# Fitting a nanobody to a surface of helices, amides and charges

Some protein surfaces ask for several kinds of chemistry at once. This site, on a DUF4116 domain-containing protein from the Parcubacteria group, is built from helices and a short loop, with greasy side chains scattered among amides and charges of both signs. A binder has to cover the nonpolar patches without stranding the polar groups beside them.

Here a script edited a nanobody round by round, always starting from the best design so far, the parent sequence. Every structure and binding effect below was computed, and none was measured.

The target: MNEDLLKNQEFVKKKNKFLSAMKSGREIKIDELITDNELMADKETVLCMLQTQGGDLLKHVSANLKDDEQVVFQACTNEGVNPAMNDATPFEHASERIKSSDQFMSKLKKYWLAFGRNDQAGLIQRYSLQRKNNLAS

The starting nanobody: QVQLAESGGGLVQPGGSLRLSCSASGGVDSINRMGWYRQAPGKQRELVASIMLLYFGRTNYADSVKGRFTISRDNVEKRVYLEMNNLKPEDTAVYYCNAVTDDGAYWGQGTQVTVSS

Structure prediction before any mutation:
Amino acid sequence: MNEDLLKNQEFVKKKNKFLSAMKSGREIKIDELITDNELMADKETVLCMLQTQGGDLLKHVSANLKDDEQVVFQACTNEGVNPAMNDATPFEHASERIKSSDQFMSKLKKYWLAFGRNDQAGLIQRYSLQRKNNLAS
Amino acid sequence: QVQLAESGGGLVQPGGSLRLSCSASGGVDSINRMGWYRQAPGKQRELVASIMLLYFGRTNYADSVKGRFTISRDNVEKRVYLEMNNLKPEDTAVYYCNAVTDDGAYWGQGTQVTVSS
């Protein structure tokens, strides 16, 4: 059997095990999930994780997916994630390109203001000002 | 574009019950979550309940409504319901349905709920 085929079968098996548990609301071994580099590079797994386990987990996701606007938007818009667990917004873990995107930040601020989350919109505004001040230095 | 229509609001006495309904139309295939928010005069809009339309349908509730309100979904018709029991004057607000998609959020026009003795 081809070694690449065996590795793919092993990946699909572990991916389906985590997806099945997360999609059904069963408890998962979160430390095993977030330390698996292959799973943290898999967009389907990451989206399910961010939507079911918490958007603050974006910090563990691959660099390529931290640059994915859908992934970052879903992490930042998962209700009840940031203020309940810690003070950090998932946006801080996005790629530098996304963190420099006025268009993306405006989309997030509009979202949070529409939901009455002035606290979340304020965090993004402070982050934007800090970045602009650093670039101006 | 997603359009949302709320119904079921009204005037009720304390301790009474209401059932709100929200239907989605338009680009409904992209909806990930739906929910209910409320806004009383002079206050900020606040979460009441939300339900995921993807996966197992995880629900979230504001602490002030836990045990009294129940959100549910009809994923085929892209509808959500809010069963409100043991209503209190503090529940008086405009209740808004919302839907969250891959690209953003959509809101209904709101339905008034008034709890008055």

Residues are numbered sequentially along each chain, without an antibody numbering scheme. Edits always refer to the nanobody.

## Round 1: N32F + L54Q

Asn32 in CDR1 only grazed the target's Gln51 and Gln74, and Leu54 in CDR2 brushed Gln51. Predicted affinity rose, making this the parent sequence. Phe32 rested against Gln74, Gln54 hydrogen-bonded to Gln51, and the nanobody's Asp102 gained bonds to the target's Gln70 and Gln74, although Arg45 and Tyr55 lost theirs. A broad ring and an amide both plausibly suit a glutamine-rich surface, but neither edit can claim the gain alone.

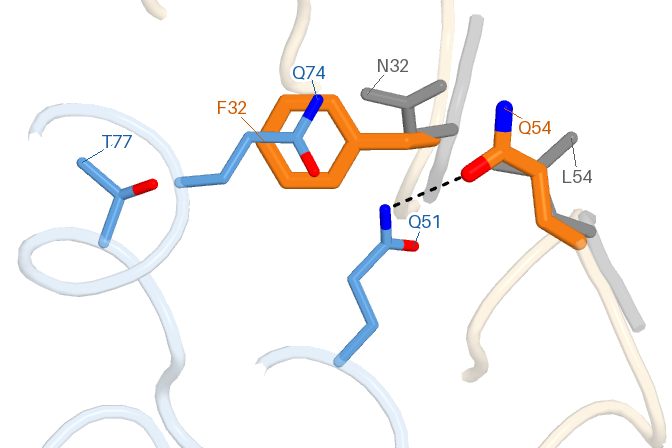
N32F + L54Q beside the target's Gln51, Gln74 and Thr77, with old side chains gray, new ones orange and target residues blue. The close-ups each come from a single predicted structure, whose polar contacts are dashed; the text goes by what most predictions agree on, which may be fewer bonds.

## Round 2: S50Y + A105L

Ser50 in CDR2 lightly touched the target's Glu79, while Ala105 in CDR3 sat against Tyr111 and Phe115. Predicted affinity fell sharply, and the variant could not be placed reliably on the target. Both edits enlarged small residues, so crowding at either spot is a possible cause.

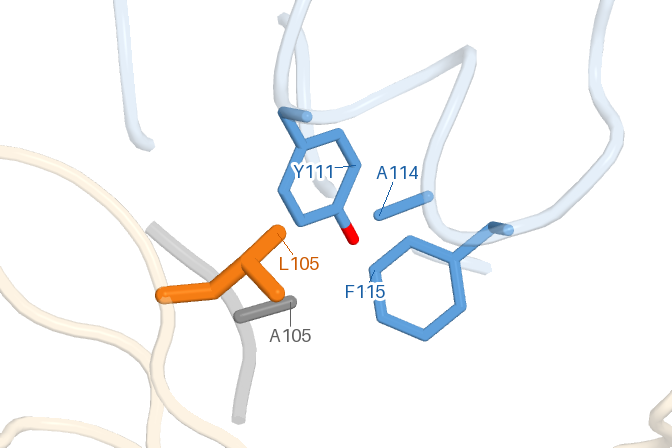
A105L with the target's Tyr111, Ala114 and Phe115.

## Round 3: F32L + R58Y

Phe32 lay against the target's Gln74. Arg58 in CDR2 leaned on Thr52 and hydrogen-bonded to Asn78 and the backbone of Gln51 and Thr52. The pair brought a steep fall in predicted affinity and left the binding geometry uncertain. Leucine lacks a flat face and tyrosine lacks arginine's flexible, charged arm, so either could have been responsible.

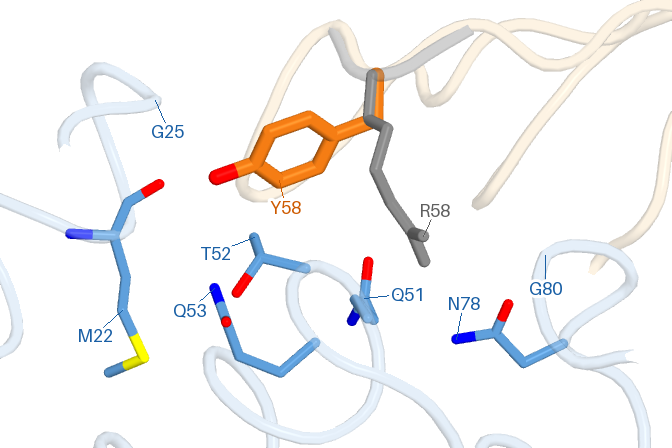
R58Y, laid onto the parent's pose, near the target's Gln51, Thr52 and Asn78.

## Round 4: Y55G + D102N

Tyr55 in CDR2 covered the target's Lys23, Cys48, Gln51 and Thr52. Asp102 in CDR3 hydrogen-bonded to Gln70 and Gln74 and, through its backbone, to Lys107. Predicted affinity dropped a long way, and no dependable complex emerged. Removing a ring and a charge together left the cause unresolved.

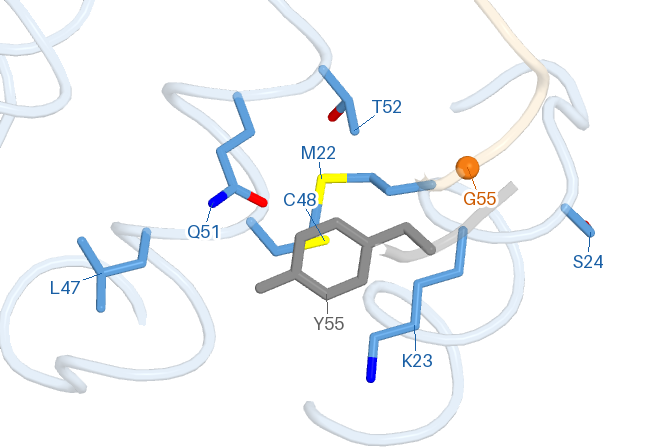
Y55G among the target's Lys23, Cys48, Gln51 and Thr52.

## Round 5: Q54G + N98L

Gln54 hydrogen-bonded to the target's Gln51, and Asn98 in CDR3 touched Phe115. A large fall in predicted affinity followed, with no trustworthy model of the complex. Glycine may have loosened CDR2 while giving up the amide, or leucine may have fitted poorly.

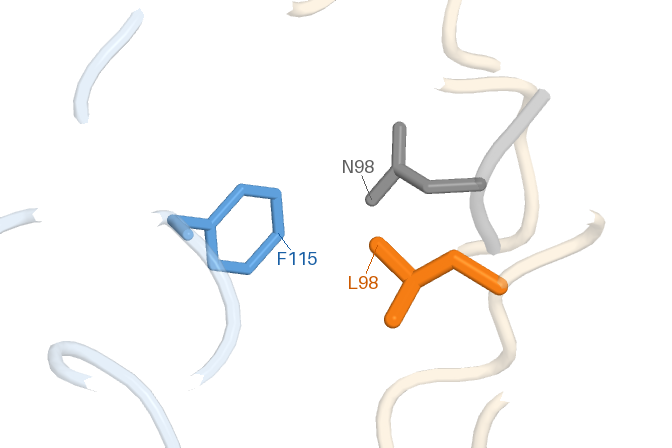
N98L next to the target's Phe115.

## Round 6: F56R

Phe56 in CDR2 lay across the target's Lys23, Ser24, Gly25 and Thr52, and its backbone hydrogen-bonded to that of Lys23. Predicted affinity fell. Arg56 kept only a glancing contact with Lys23. The ring probably covered this stretch better than a flexible side chain bringing positive charge toward a lysine.

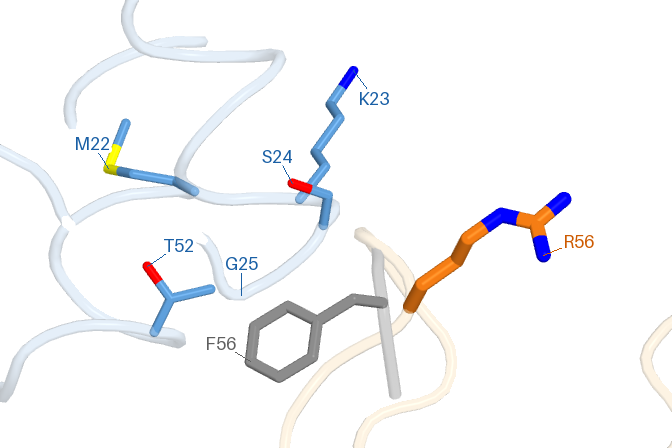
F56R with the target's Lys23, Ser24, Gly25 and Thr52.

## Round 7: D102R

Asp102 still held its hydrogen bonds to the target's Gln70, Gln74 and Lys107. Reversing its charge sent predicted affinity far down, and the variant's placement was unreliable. A short acid likely suited this spot, accepting bonds from the glutamines, whereas a long, positive arginine could be repelled by Lys107.

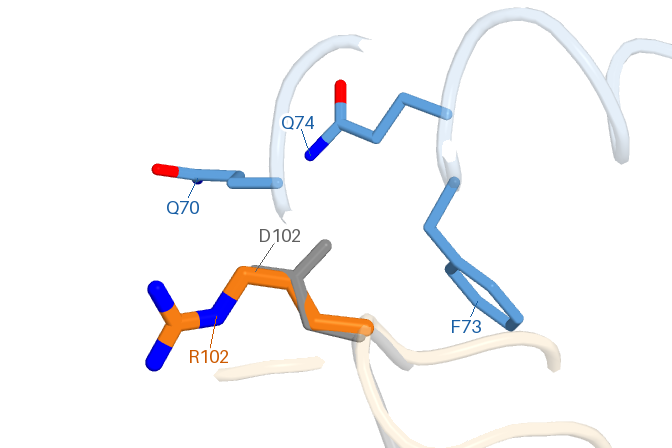
D102R, laid onto the parent's pose, near the target's Gln70, Phe73 and Gln74.

## Round 8: M52Y

Met52 in CDR2 rested against the target's Gln51. Predicted affinity rose sharply, and the variant became the parent sequence. Tyr52 kept that contact and added hydrogen bonds to Asn78 and the backbone of Glu79. The nanobody's Arg58 also reached that backbone, while Tyr55 let go of Thr52. Tyrosine probably helped by offering a ring to the helix and a hydroxyl to the neighboring loop.

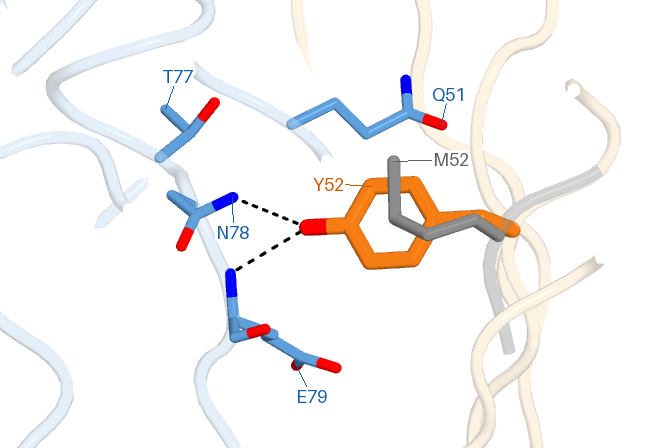
M52Y with the target's Gln51, Thr77, Asn78 and Glu79.

## Round 9: Y52V + N98S

Tyr52 spanned the target's Gln51, Asn78 and Glu79, and Asn98 touched Phe115. Shortening both made predicted affinity fall heavily, with no credible bound arrangement. Valine could hardly match tyrosine's reach, though serine may have shared the blame.

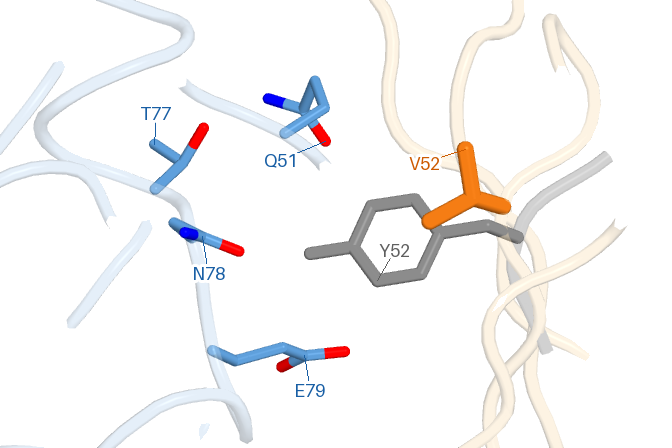
Y52V near the target's Gln51, Asn78 and Glu79.

## Round 10: Y55F + R58K

Tyr55 contacted the target's Lys23, Cys48 and Gln51, while Arg58 hydrogen-bonded to the backbone of Gln51 and Glu79. Predicted affinity rose, and both edits passed into the parent sequence.

Phe55 now nestled against Glu44, Leu47 and Cys48, and Lys58 lay along Thr52. Elsewhere, Phe32 gained the target's Phe73, Gln54 bonded to Gln74 and Phe56 reached Met22. Tyr52 and Phe56 lost their hydrogen bonds to the target's backbone, and Phe56 left Ser24. Dropping the hydroxyl may have let ring 55 settle on a greasier patch, but the two edits were not separated.

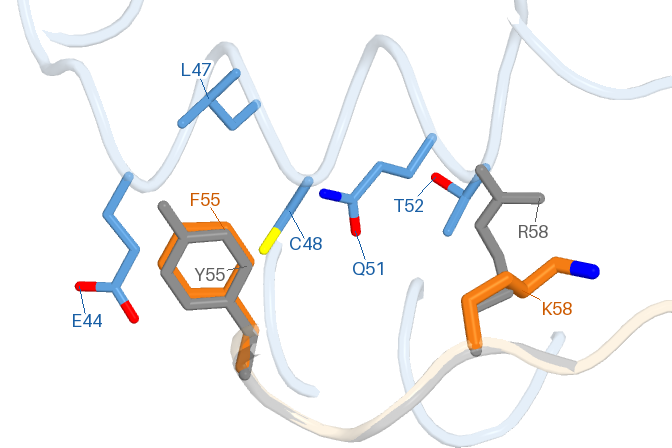
Y55F + R58K, with the old binder laid onto the new pose, beside the target's Glu44, Leu47, Cys48 and Thr52.

## Round 11: F55R + N98L

Phe55 occupied the target's Glu44, Leu47 and Cys48 patch, and Asn98 adjoined Phe115. Predicted affinity fell steeply. Arg55 formed a salt bridge with Glu44 and a hydrogen bond to Asn16, but came close to the positive Lys15. Leu98 still touched Phe115, while the nanobody's Phe56 and Ala105 lost contacts. The new polar bonds perhaps failed to repay the lost packing, although N98L remained a suspect too.

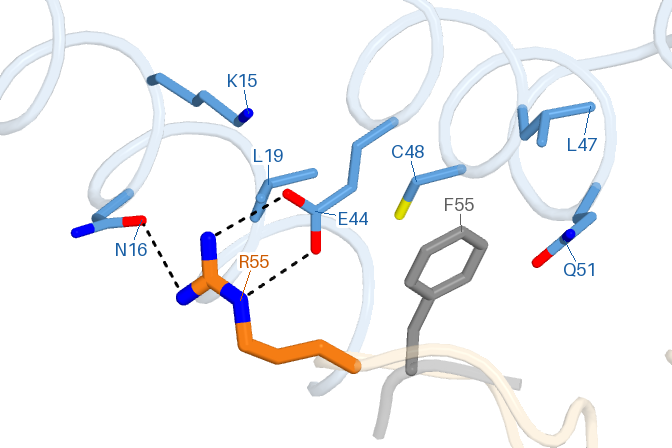
F55R among the target's Lys15, Asn16, Glu44, Leu47 and Cys48.

## Round 12: D103I

Asp103 in CDR3 lay against the target's Lys107. This single edit caused a large fall in predicted affinity. Ile103 scarcely reached the lysine, and the nanobody's Gln54 lost its bond to Gln74. An acid probably complemented this positive region in a way that a branched hydrocarbon could not.

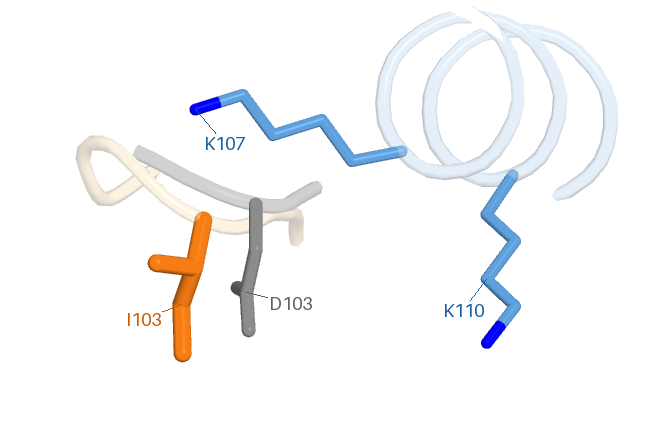
D103I beside the target's Lys107 and Lys110.

## Round 13: F55G

Phe55 sat against the target's Glu44, Leu47 and Cys48. Without its ring, predicted affinity plunged. Gly55 made no lasting contact, the nanobody's Phe56 lost Met22, and Gln54 traded Gln51 for Gln70. The ring seems to have both covered its own patch and held its CDR2 neighbors in place.

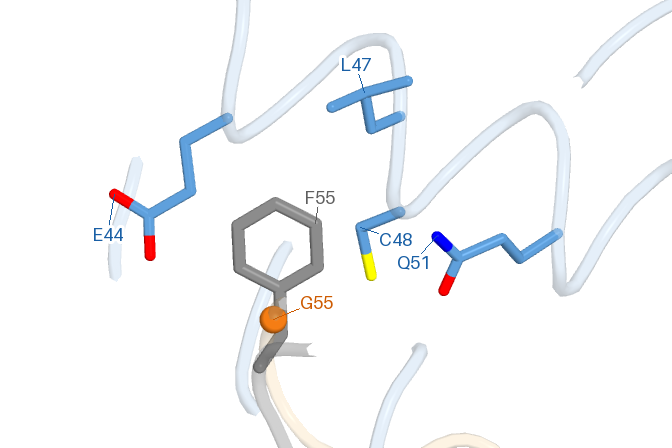
F55G with the target's Glu44, Leu47, Cys48 and Gln51.

## Round 14: S50G + D102K

In this parent, Ser50 hydrogen-bonded to the target's Glu79, while Asp102 only skimmed Gln70, Phe73 and Lys107. Predicted affinity again fell far, and the complex could not be modelled with confidence. Positive charge at 102 echoed round 7, but the missing serine hydroxyl could also have mattered.

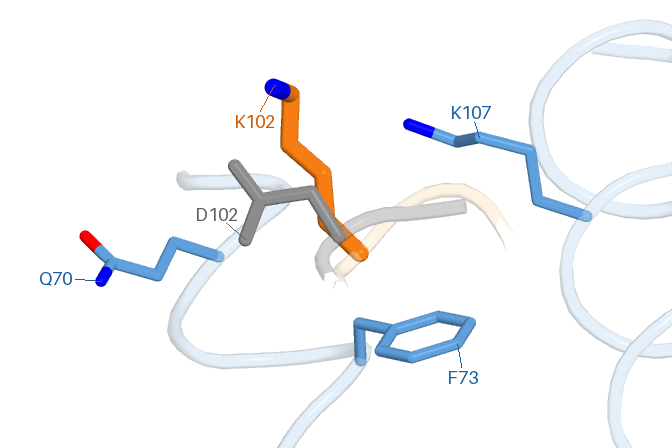
D102K, laid onto the parent's pose, near the target's Gln70, Phe73 and Lys107.

## Round 15: Q54F + D103S

Gln54 bridged the target's Gln51 and Gln74, and Asp103 touched Lys107. The result was a large fall in predicted affinity and no settled binding position. Phenylalanine cannot make the amide's hydrogen bonds, and serine removed a charge beside the lysine, so both were plausible causes.

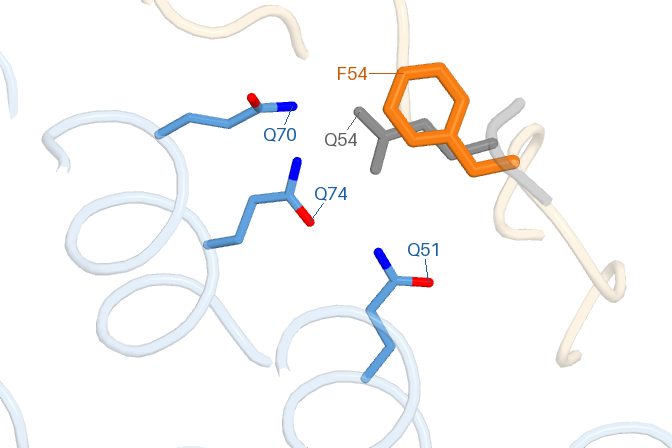
Q54F among the target's Gln51, Gln70 and Gln74.

## Round 16: S50L + F56Y

Ser50 bonded to the target's Glu79, and Phe56 fitted against Met22, Lys23, Cys48 and Thr52. Predicted affinity fell markedly. Leu50 touched Glu79 without a hydrogen bond, Tyr56 only brushed Lys23, and the nanobody's Gln54 lost Gln74, though Phe55 and Asp102 gained contacts. Putting grease beside an acid or a hydroxyl on a snug ring could each have been costly.

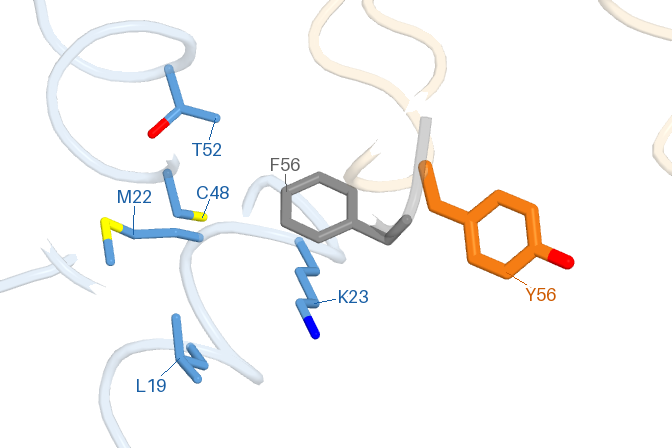
F56Y with the target's Met22, Lys23, Cys48 and Thr52.

## What this target wants from a binder

The best design came from round 10 and carried N32F + M52Y + L54Q + Y55F + R58K. Its interface was modelled with confidence, and its predicted affinity was far above that of the start.

Its sequence: QVQLAESGGGLVQPGGSLRLSCSASGGVDSIFRMGWYRQAPGKQRELVASIYLQFFGKTNYADSVKGRFTISRDNVEKRVYLEMNNLKPEDTAVYYCNAVTDDGAYWGQGTQVTVSS

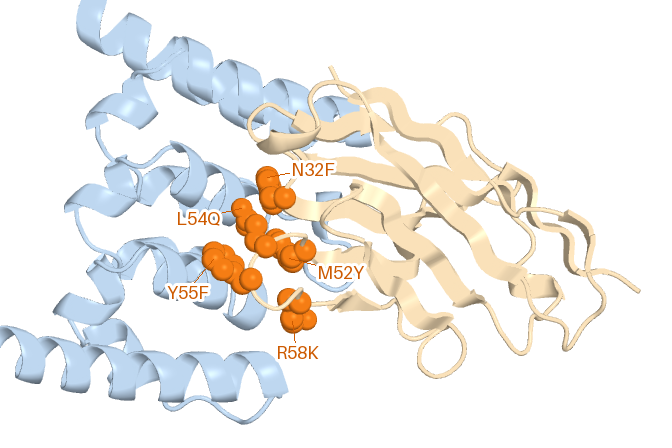
The whole final complex, with the target pale blue, the binder pale orange and side chains that differ from the start as orange spheres.

The predictions favored an aromatic CDR2: phenylalanine at 55 against the target's Leu47 and Cys48, phenylalanine at 56 against Met22 and Lys23, and tyrosine at 52 against Gln51. Tyr52's bonds to the loop were absent from the final model, so its ring may matter more than its hydroxyl. Single edits also supported aspartate at 102 and 103, near the target's Lys107.

Other preferences rested on paired edits and were less certain: a ring at 32 for the target's Phe73 and Gln74, a small hydroxyl at 50 for Glu79, an amide at 54 between Gln51 and Gln74, and lysine at 58 along Thr52. The nanobody's Tyr37, Asn98, Val100, Ala105 and Trp107 covered the target's Tyr111 and Phe115 patch, and Arg33 paired with Glu79, but none was tested alone.

The predictions argued against stripping the ring from 55, putting arginine at 56 or 102, and replacing the acid at 103 with a greasy side chain. Overall, they favored rings on the nonpolar patches, hydrogen-bonding groups at the glutamines and negative charge near the target's Lys107.